Scientist: The target is a uracil-DNA glycosylase-like domain-containing protein from Mucilaginibacter.

Target sequence: MTKKAFKPIIDSSARILILGSMPGEQSLTEQQYYANKRNAFWQIMFDVFNAGKHLTDYQDKTNLLRRNDIGLWDVFASCEREGSLDVNIRNGMVNDFETLFKTHPQIRLILFNGSTSYKSFKKQMALTSDMLYGVMPSTSPANTVAYQIKLTAWSAALKQF

Starting minibinder: MISEEDKKKLEKYVRELVAIQIKSPNGNDVDKEKVKFLIKEIRKLSGDSEYKEFLDEVEKRLL

The two are predicted to dock like this:
């Protein structure tokens, strides 16, 4: 079954681009980035950018990213996958990153949410020496000990700029 | 599961490793002994579980 990823959430002022590999099944069902409530992504963004204050409305969540010059996308525009596991991704078509970088020239840091997004991106794209990047611990799933490590890593990276 | 002191140590080491990875995207000019130390201590303090893939990828990129 062919899955289609989302349009990016990004303004021309974005400084940091965050990339997953492909939306999970809950995200595809709800048509929202990181809709699975067990995924730590949004809680990390609230802790870093919203003083820990939870947001429930999706537009408020995406506006938080835009206000902080954060862009959000995935590496694959489409793929074949059963379920939500990255290991099951087949026949992936990569998004047009050349156009994205041309229209968003302020991006200087790419954060890969998990190793699969990095590996998939690296196969298709050369990074210039001027682009910084980090491979981050995946935001899914999380527990109390795992959450604190993820938050520490993500906050350290997000505060580079 | 871990002590407060070990938690602070873990957080410090994770911040250091993330900073190194971002500053050295191709692994050039990396203090490899420092990276080896950080990875070893993070594995010890966090256990060898859901962070293994993240640490393995950083190790591959930088070492």
């Amino acid at each position: 079954m062919t899955k289609k990823a989302f349009k990016p959430i990004i303004d021309s002022s974005a400084r940091i681009l965050i990339l997953g590999s492909m939306p999970g099944e809950q995200s595809l069902t709800e048509q929202q980035y990181y809709a699975n409530k067990r995924n730590a992504f949004w809680q990390i963004m609230f802790d870093v950018f919203n003083a820990g204050k939870h947001l429930t409305d999706y537009q408020d969540k995406t506006n938080l990213l835009r206000r902080n010059d954060i862009g959000l996308w995935d590496v694959f525009a489409s793929c074949e996958r059963e379920g939500s596991l990255d290991v099951n991704i087949r026949n992936g078509m990569v998004n047009d990153f050349e156009t994205l970088f041309k229209t968003h020239p302020q991006i200087r840091l790419i954060l890969f949410n998990g190793s699969t997004s990095y590996k998939s991106f690296k196969k298709q794209m050369a990074l210039t020496s001027d682009m910084l990047y980090g491979v981050m611990p995946s935001t899914s799933p999380a527990n109390t000990v795992a959450y604190q490590i993820k938050l520490t890593a993500w906050s350290a990276a997000l505060k580079q700029f | 599961m871990i002590s407060e002191e070990d938690k602070k140590k873990l957080e410090k080491y994770v911040r250091e490793l993330v900073a190194i990875q971002i500053k050295s995207p191709n692994g050039n000019d990396v203090d490899k002994e420092k990276v080896k130390f950080l990875i070893k201590e993070i594995r010890k303090l966090s256990g060898d579980s859901e962070y293994k893939e993240f640490l393995d990828e950083v190790e591959k990129r930088l070492l």

All structures and binding effects here are computed predictions, not measurements.

What happens with A19V and I22V, both in the binder's first helix?

Colleague: This mutant is expected to be a stronger binder and becomes the parent sequence. Position 19 stays at the fringe, grazing the target's Ala156 and Gln160. Val22 keeps isoleucine's contacts with the target's Leu109 and Ala157 and trades Leu132 for Gln160. The smaller side chain may fit better, but neither substitution can be credited alone.

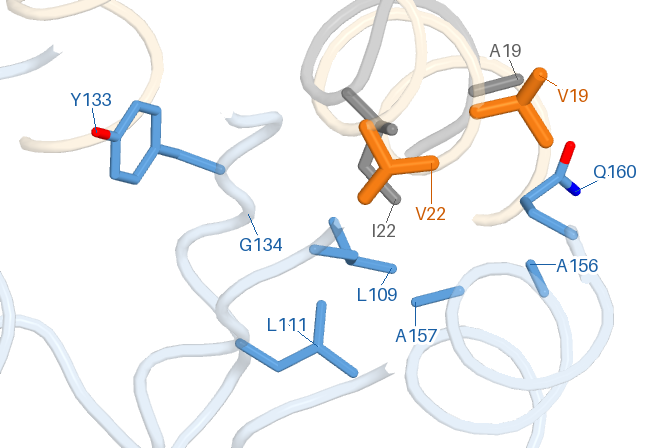
I22V and A19V near the target's Leu109, Ala157 and Gln160, with old side chains gray, new ones orange and target residues blue. Only one of the repeated predictions is pictured each time, with dashes for its possible hydrogen bonds; a bond that most other predictions lack is treated as absent in the text.

Scientist: What about R15A, in the same helix?

Colleague: It is predicted to be strongly deleterious. Arg15 rests against the target's Thr152, whereas alanine only brushes Thr152 and Ala156. The binder's Val18 also loses the target's Ala156. Arginine's length or charge may matter, and it stays.

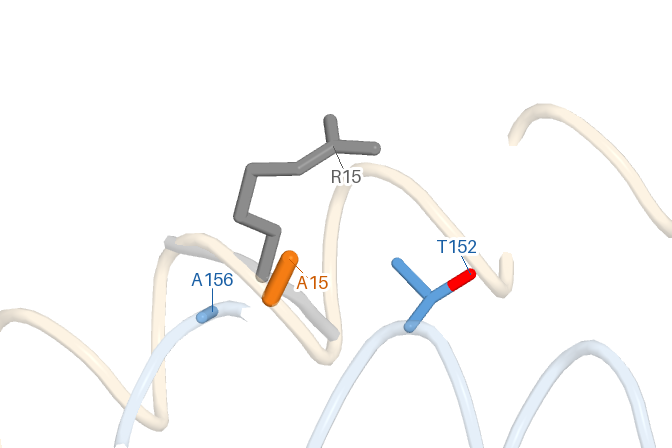
R15A beside the target's Thr152 and Ala156.

Scientist: How does Q21I fare, further along that helix?

Colleague: A much weaker binder is expected. Gln21 lies against the target's Gly134 and Val135, in a strand, and hydrogen-bonds to the Val135 backbone. Isoleucine's side chain cannot make that bond, a plausible cause, though the mutant has no reliable placement to inspect.

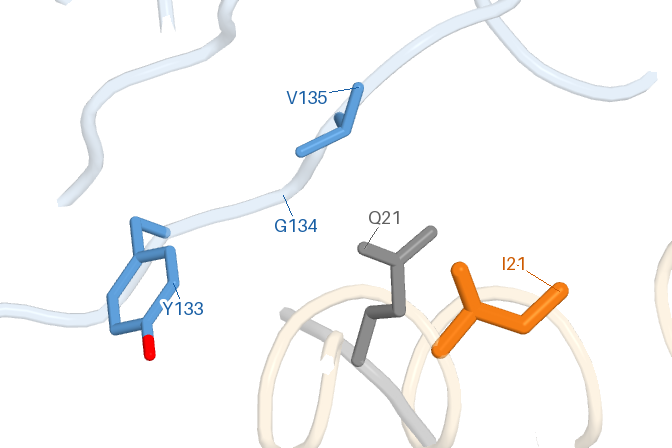
Q21I beside the target's Gly134 and Val135.

Scientist: And E57W, in the binder's third helix?

Colleague: The substitution is predicted to be highly deleterious. Glu57 touches the target's Ser115, Tyr118, Lys119 and Val135, while tryptophan keeps only Tyr118 and Val135. A flexible, negative side chain probably suits the neighborhood of Lys119 better than a bulky ring.

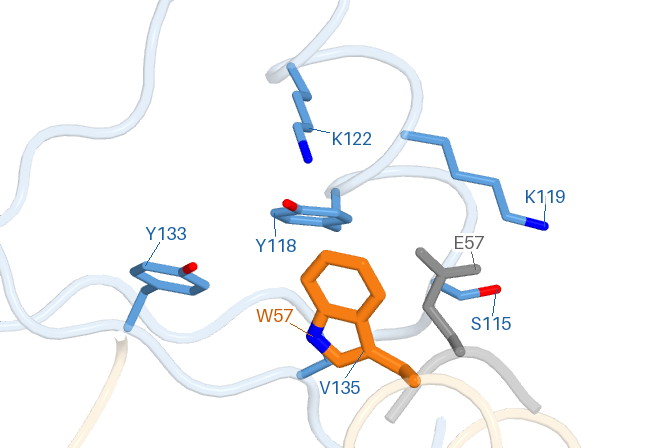
E57W near the target's Ser115, Tyr118, Lys119 and Val135.

Scientist: What does R15I do?

Colleague: It is expected to make a far weaker binder. The model cannot place it with confidence, so what replaces arginine's contact with the target's Thr152 is unknown. Hydrophobic bulk seems no substitute for a long, charged side chain.

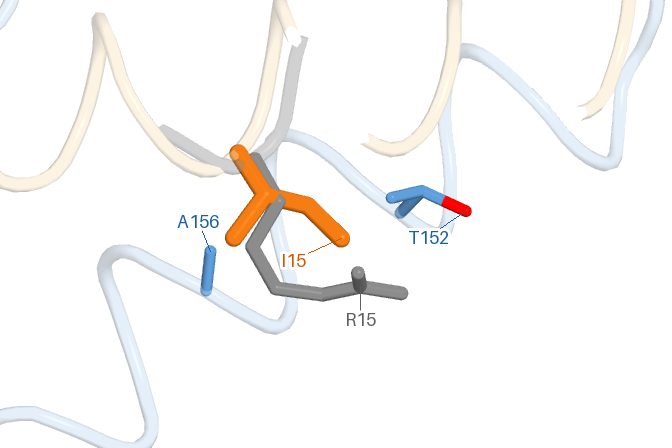
R15I beside the target's Thr152 and Ala156.

Scientist: Suppose V19N and Q21M come together.

Colleague: The pair is predicted to be severely deleterious, and the binding geometry is uncertain. Methionine lacks the amide that bonds Gln21 to the target's Val135 backbone, while asparagine puts a polar group at the interface's edge and favors helices poorly. Either could contribute.

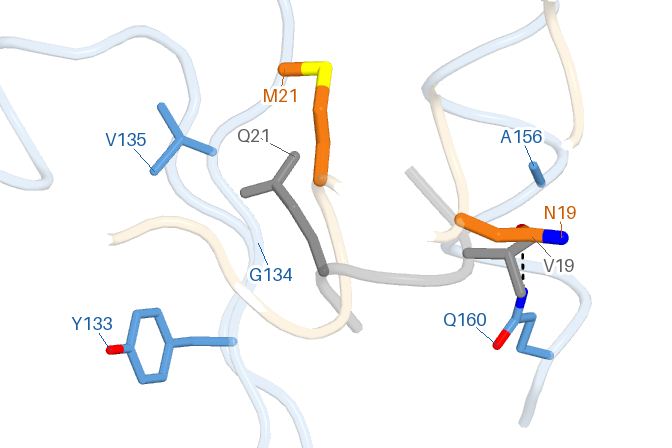
Q21M and V19N near the target's Gly134, Val135, Ala156 and Gln160.

Scientist: How about Q21E?

Colleague: That is predicted to be beneficial and joins the parent sequence. Glutamate keeps the contact with the target's Gly134 and the bond to the Val135 backbone, though it packs less against Val135. A carboxylate is a good acceptor for a backbone NH, which may explain the gain. In the following binder loop, Pro25 now touches the target's Tyr133 and Asn26 hydrogen-bonds to it.

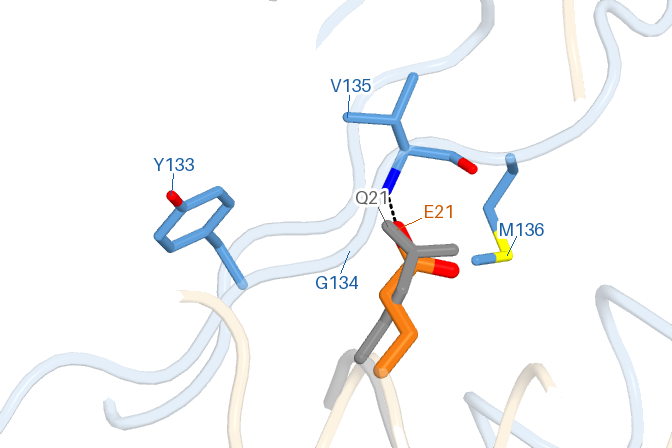
Q21E beside the target's Tyr133, Gly134 and Val135.

Scientist: What comes of F54W, in the third helix?

Colleague: The mutant is expected to be a stronger binder, so it is the new parent sequence. In the previous one, Phe54 contacts only the target's Pro137. Tryptophan covers Val135, Met136 and Pro137, and its ring NH can donate the new hydrogen bond to the Val135 backbone. The binder's Val18 also reaches the target's Met136, although Pro25 and Asn26 let go of Tyr133. Fuller coverage of the strand probably helps.

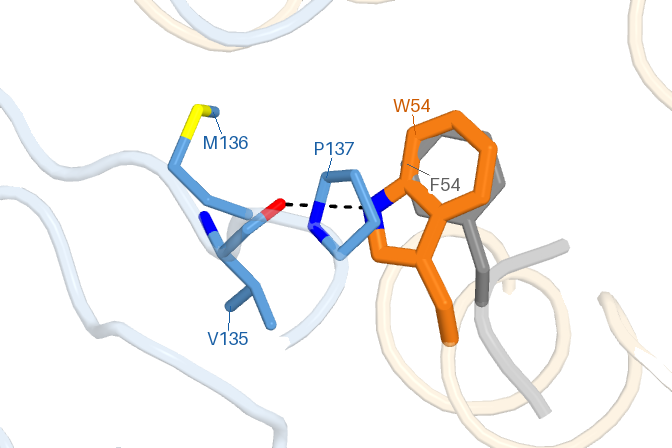
F54W beside the target's Val135, Met136 and Pro137.

Scientist: And next door, E53Q?

Colleague: It is predicted to be neutral, and Glu53 stays. Glutamate hydrogen-bonds to the target's Ser115, in a helix, while glutamine hardly reaches it. That bond appears dispensable.

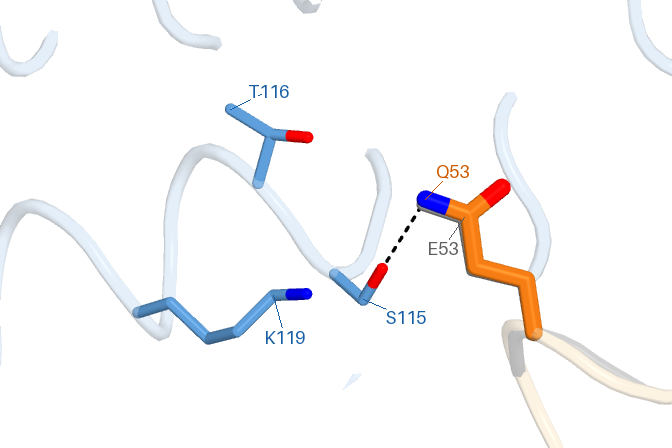
E53Q near the target's Ser115, Thr116 and Lys119.

Scientist: What if E21F is combined with E53D?

Colleague: This is expected to be a much weaker binder, with no dependable model of the complex. Phenylalanine cannot reproduce Glu21's bond to the target's Val135 backbone, and aspartate shortens the reach toward Ser115. The earlier substitutions make position 21 the likelier cause, but the effects are not separated.

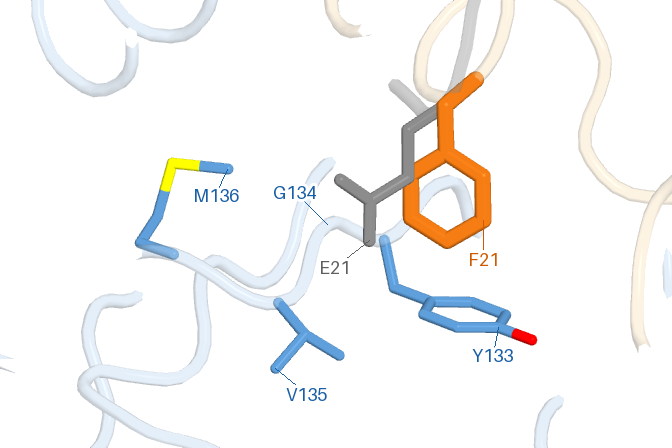
E21F beside the target's Gly134 and Val135.

Scientist: Where does R15K land?

Colleague: The prediction is neutral, so arginine remains. Lysine merely skims the target's Thr152 and Ala156, as alanine does, so contacts don't explain their different outcomes. Taken with isoleucine, the pattern suggests that a long, positive side chain matters.

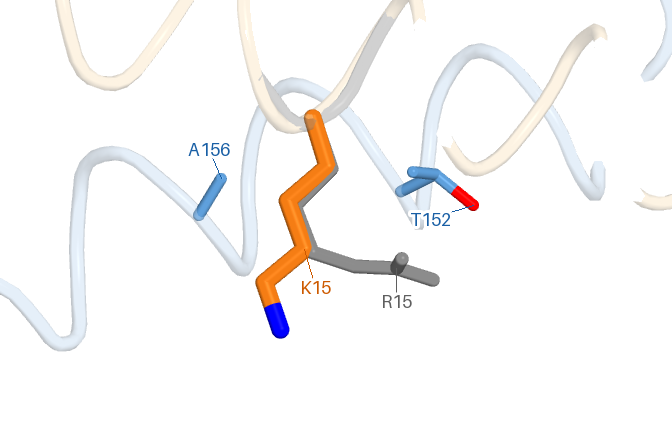
R15K beside the target's Thr152 and Ala156.

Scientist: What is the effect of V22L?

Colleague: Leucine is expected to give a weaker binder. It retains the target's Ala157 and Gln160 but loses Leu109, and the binder's Val19 and Lys23 both part from Gln160. Valine and isoleucine each reach Leu109, so branching close to the backbone may fit this spot better.

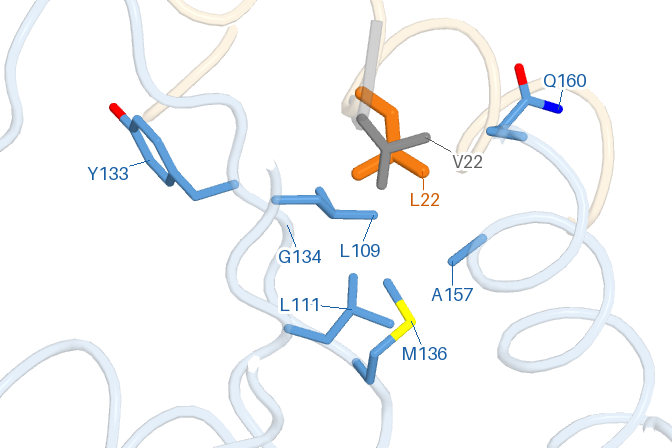
V22L near the target's Leu109, Ala157 and Gln160.

Scientist: How does E50Q do, early in the third helix?

Colleague: It is predicted to be neutral and is not kept. Glu50 lies against Thr144 and Val145 in a target loop, and glutamine holds only Thr144. The charge seems to matter little here.

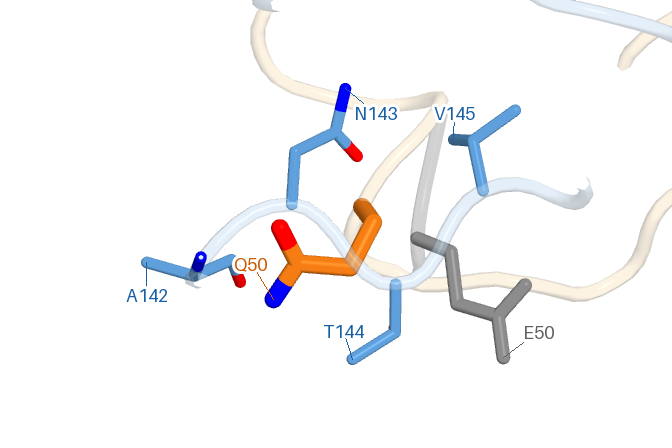
E50Q beside the target's Thr144 and Val145.

Scientist: And E53Y with E57K?

Colleague: Together they are predicted to be strongly deleterious. Tyr53 loses the hydrogen bond to the target's Ser115. Lys57 gives up glutamate's packing and brings a positive charge close to the target's Lys119. Repulsion is a likely factor, though tyrosine may share the blame.

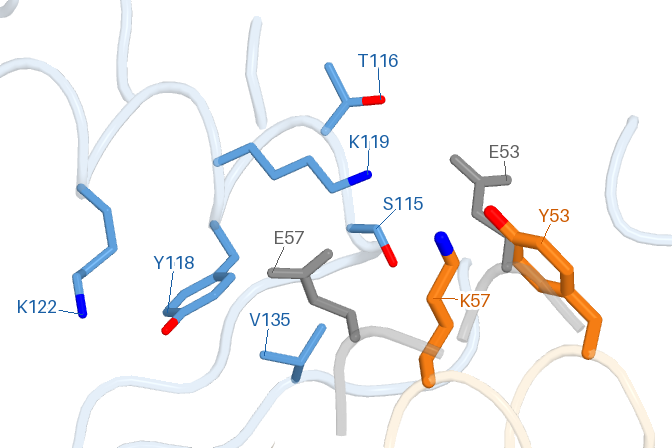
E57K and E53Y near the target's Ser115, Tyr118 and Lys119.

Scientist: What about E11T, in the first helix?

Colleague: A neutral effect is predicted, leaving the parent sequence unchanged. Glu11 makes only glancing contact with the target's Gln148, Ile149 and Thr152. Threonine settles against Thr152 with no apparent benefit, suggesting a peripheral position.

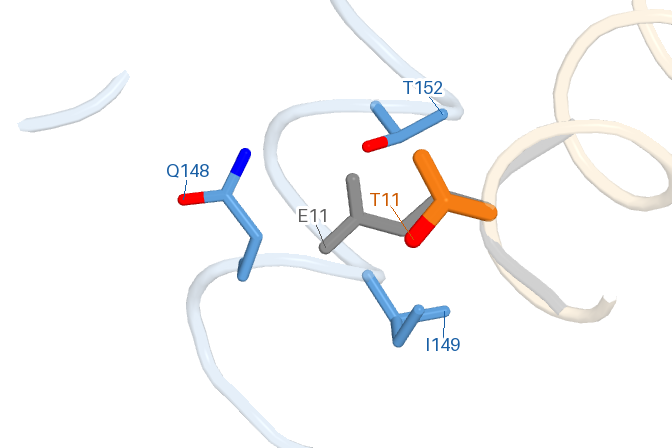
E11T near the target's Gln148, Ile149 and Thr152.

Scientist: Suppose V14I is paired with W54F.

Colleague: That mutant is expected to be a weaker binder. Ile14 adds the target's Thr152 to valine's contacts with Ile149 and Ala153. Phe54, however, retreats to Pro137, losing Val135, Met136 and the backbone bond. This mirrors the earlier gain from tryptophan, although the effect of V14I alone is unknown.

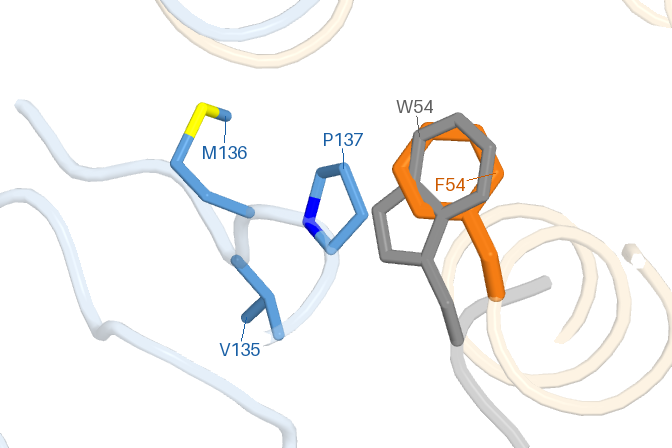
W54F beside the target's Val135, Met136 and Pro137.

Scientist: And W54I by itself?

Colleague: It is predicted to be neutral, so tryptophan stays. Isoleucine loses the backbone bond and the target's Met136 but holds Val135 and Pro137, while the binder's Asp48 gains a hydrogen bond to the target's Thr144. Tryptophan's bond therefore looks optional. Reaching Val135, which phenylalanine misses in the direct comparison, may count for more.

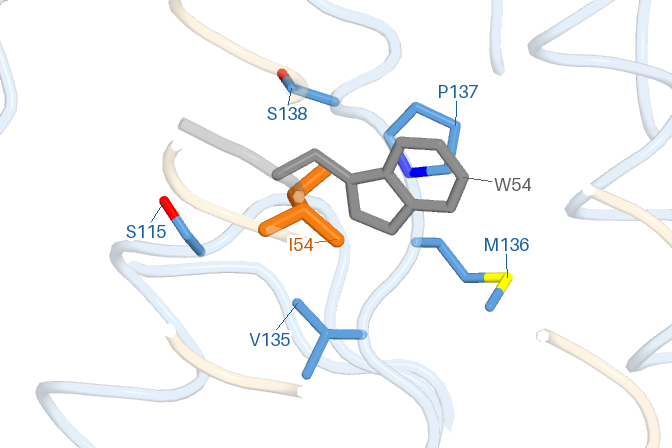
W54I beside the target's Val135, Met136 and Pro137.

Scientist: What do E11Q and E53Y do together?

Colleague: They are predicted to be deleterious and are not carried forward. Gln11 grazes the same target residues as glutamate, while Tyr53 leaves Ser115 and finds no stable partner. The binder's Trp54 also slips off the target's Val135. Since glutamine is tolerated at 53, tyrosine's bulk may matter more than the lost bond, but E11Q could contribute.

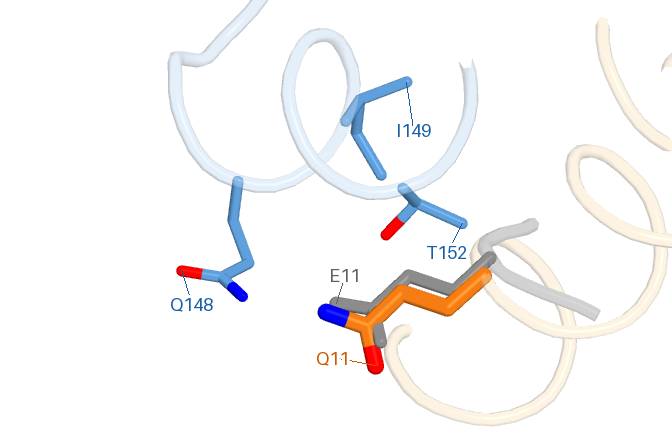
E11Q near the target's Gln148, Ile149 and Thr152.

Scientist: Which design is best overall?

Colleague: The one carrying A19V, Q21E, I22V and F54W. It is expected to be a much stronger binder than the starting design, and its interface is modelled with confidence.

Final sequence: MISEEDKKKLEKYVRELVVIEVKSPNGNDVDKEKVKFLIKEIRKLSGDSEYKEWLDEVEKRLL

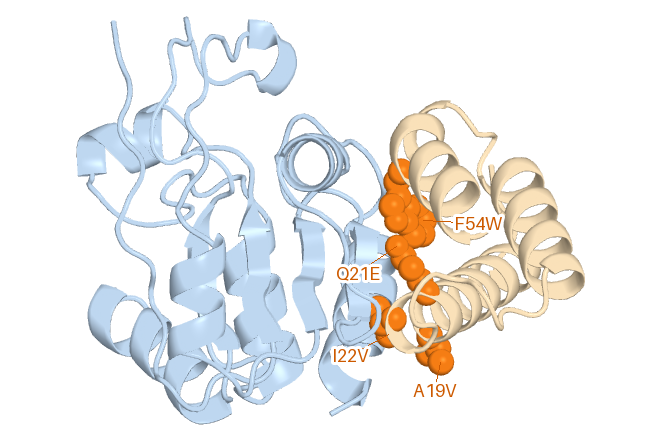
The final complex, with the target pale blue, the binder pale orange and side chains that differ from the start as orange spheres.

Scientist: So what does this target want from a binder?

Colleague: The predictions favor gripping the target's strand around Val135 from both helices. Binder position 21 wants a polar side chain that bonds to that backbone, glutamate ahead of glutamine. Position 54 wants a hydrophobic one covering Val135 and Pro137, either tryptophan or isoleucine.

Along the first helix, the binder's Leu10, Val14, Val18 and Val22 form a nonpolar face against the target's Ile149, Ala153, Ala157 and Leu109, with valine preferred to leucine at 22. Position 15 favors arginine or lysine. In the third helix, glutamate suits position 57 near the target's Lys119, and Arg61 contacts the target's Tyr118 and Tyr133. Binder positions 11, 50 and 53 tolerate modest polar changes.

The predictions argue against nonpolar side chains at 21, alanine or isoleucine at 15 and tryptophan at 57. Lysine at 57 and tyrosine at 53 also look risky, though both appear only alongside another substitution.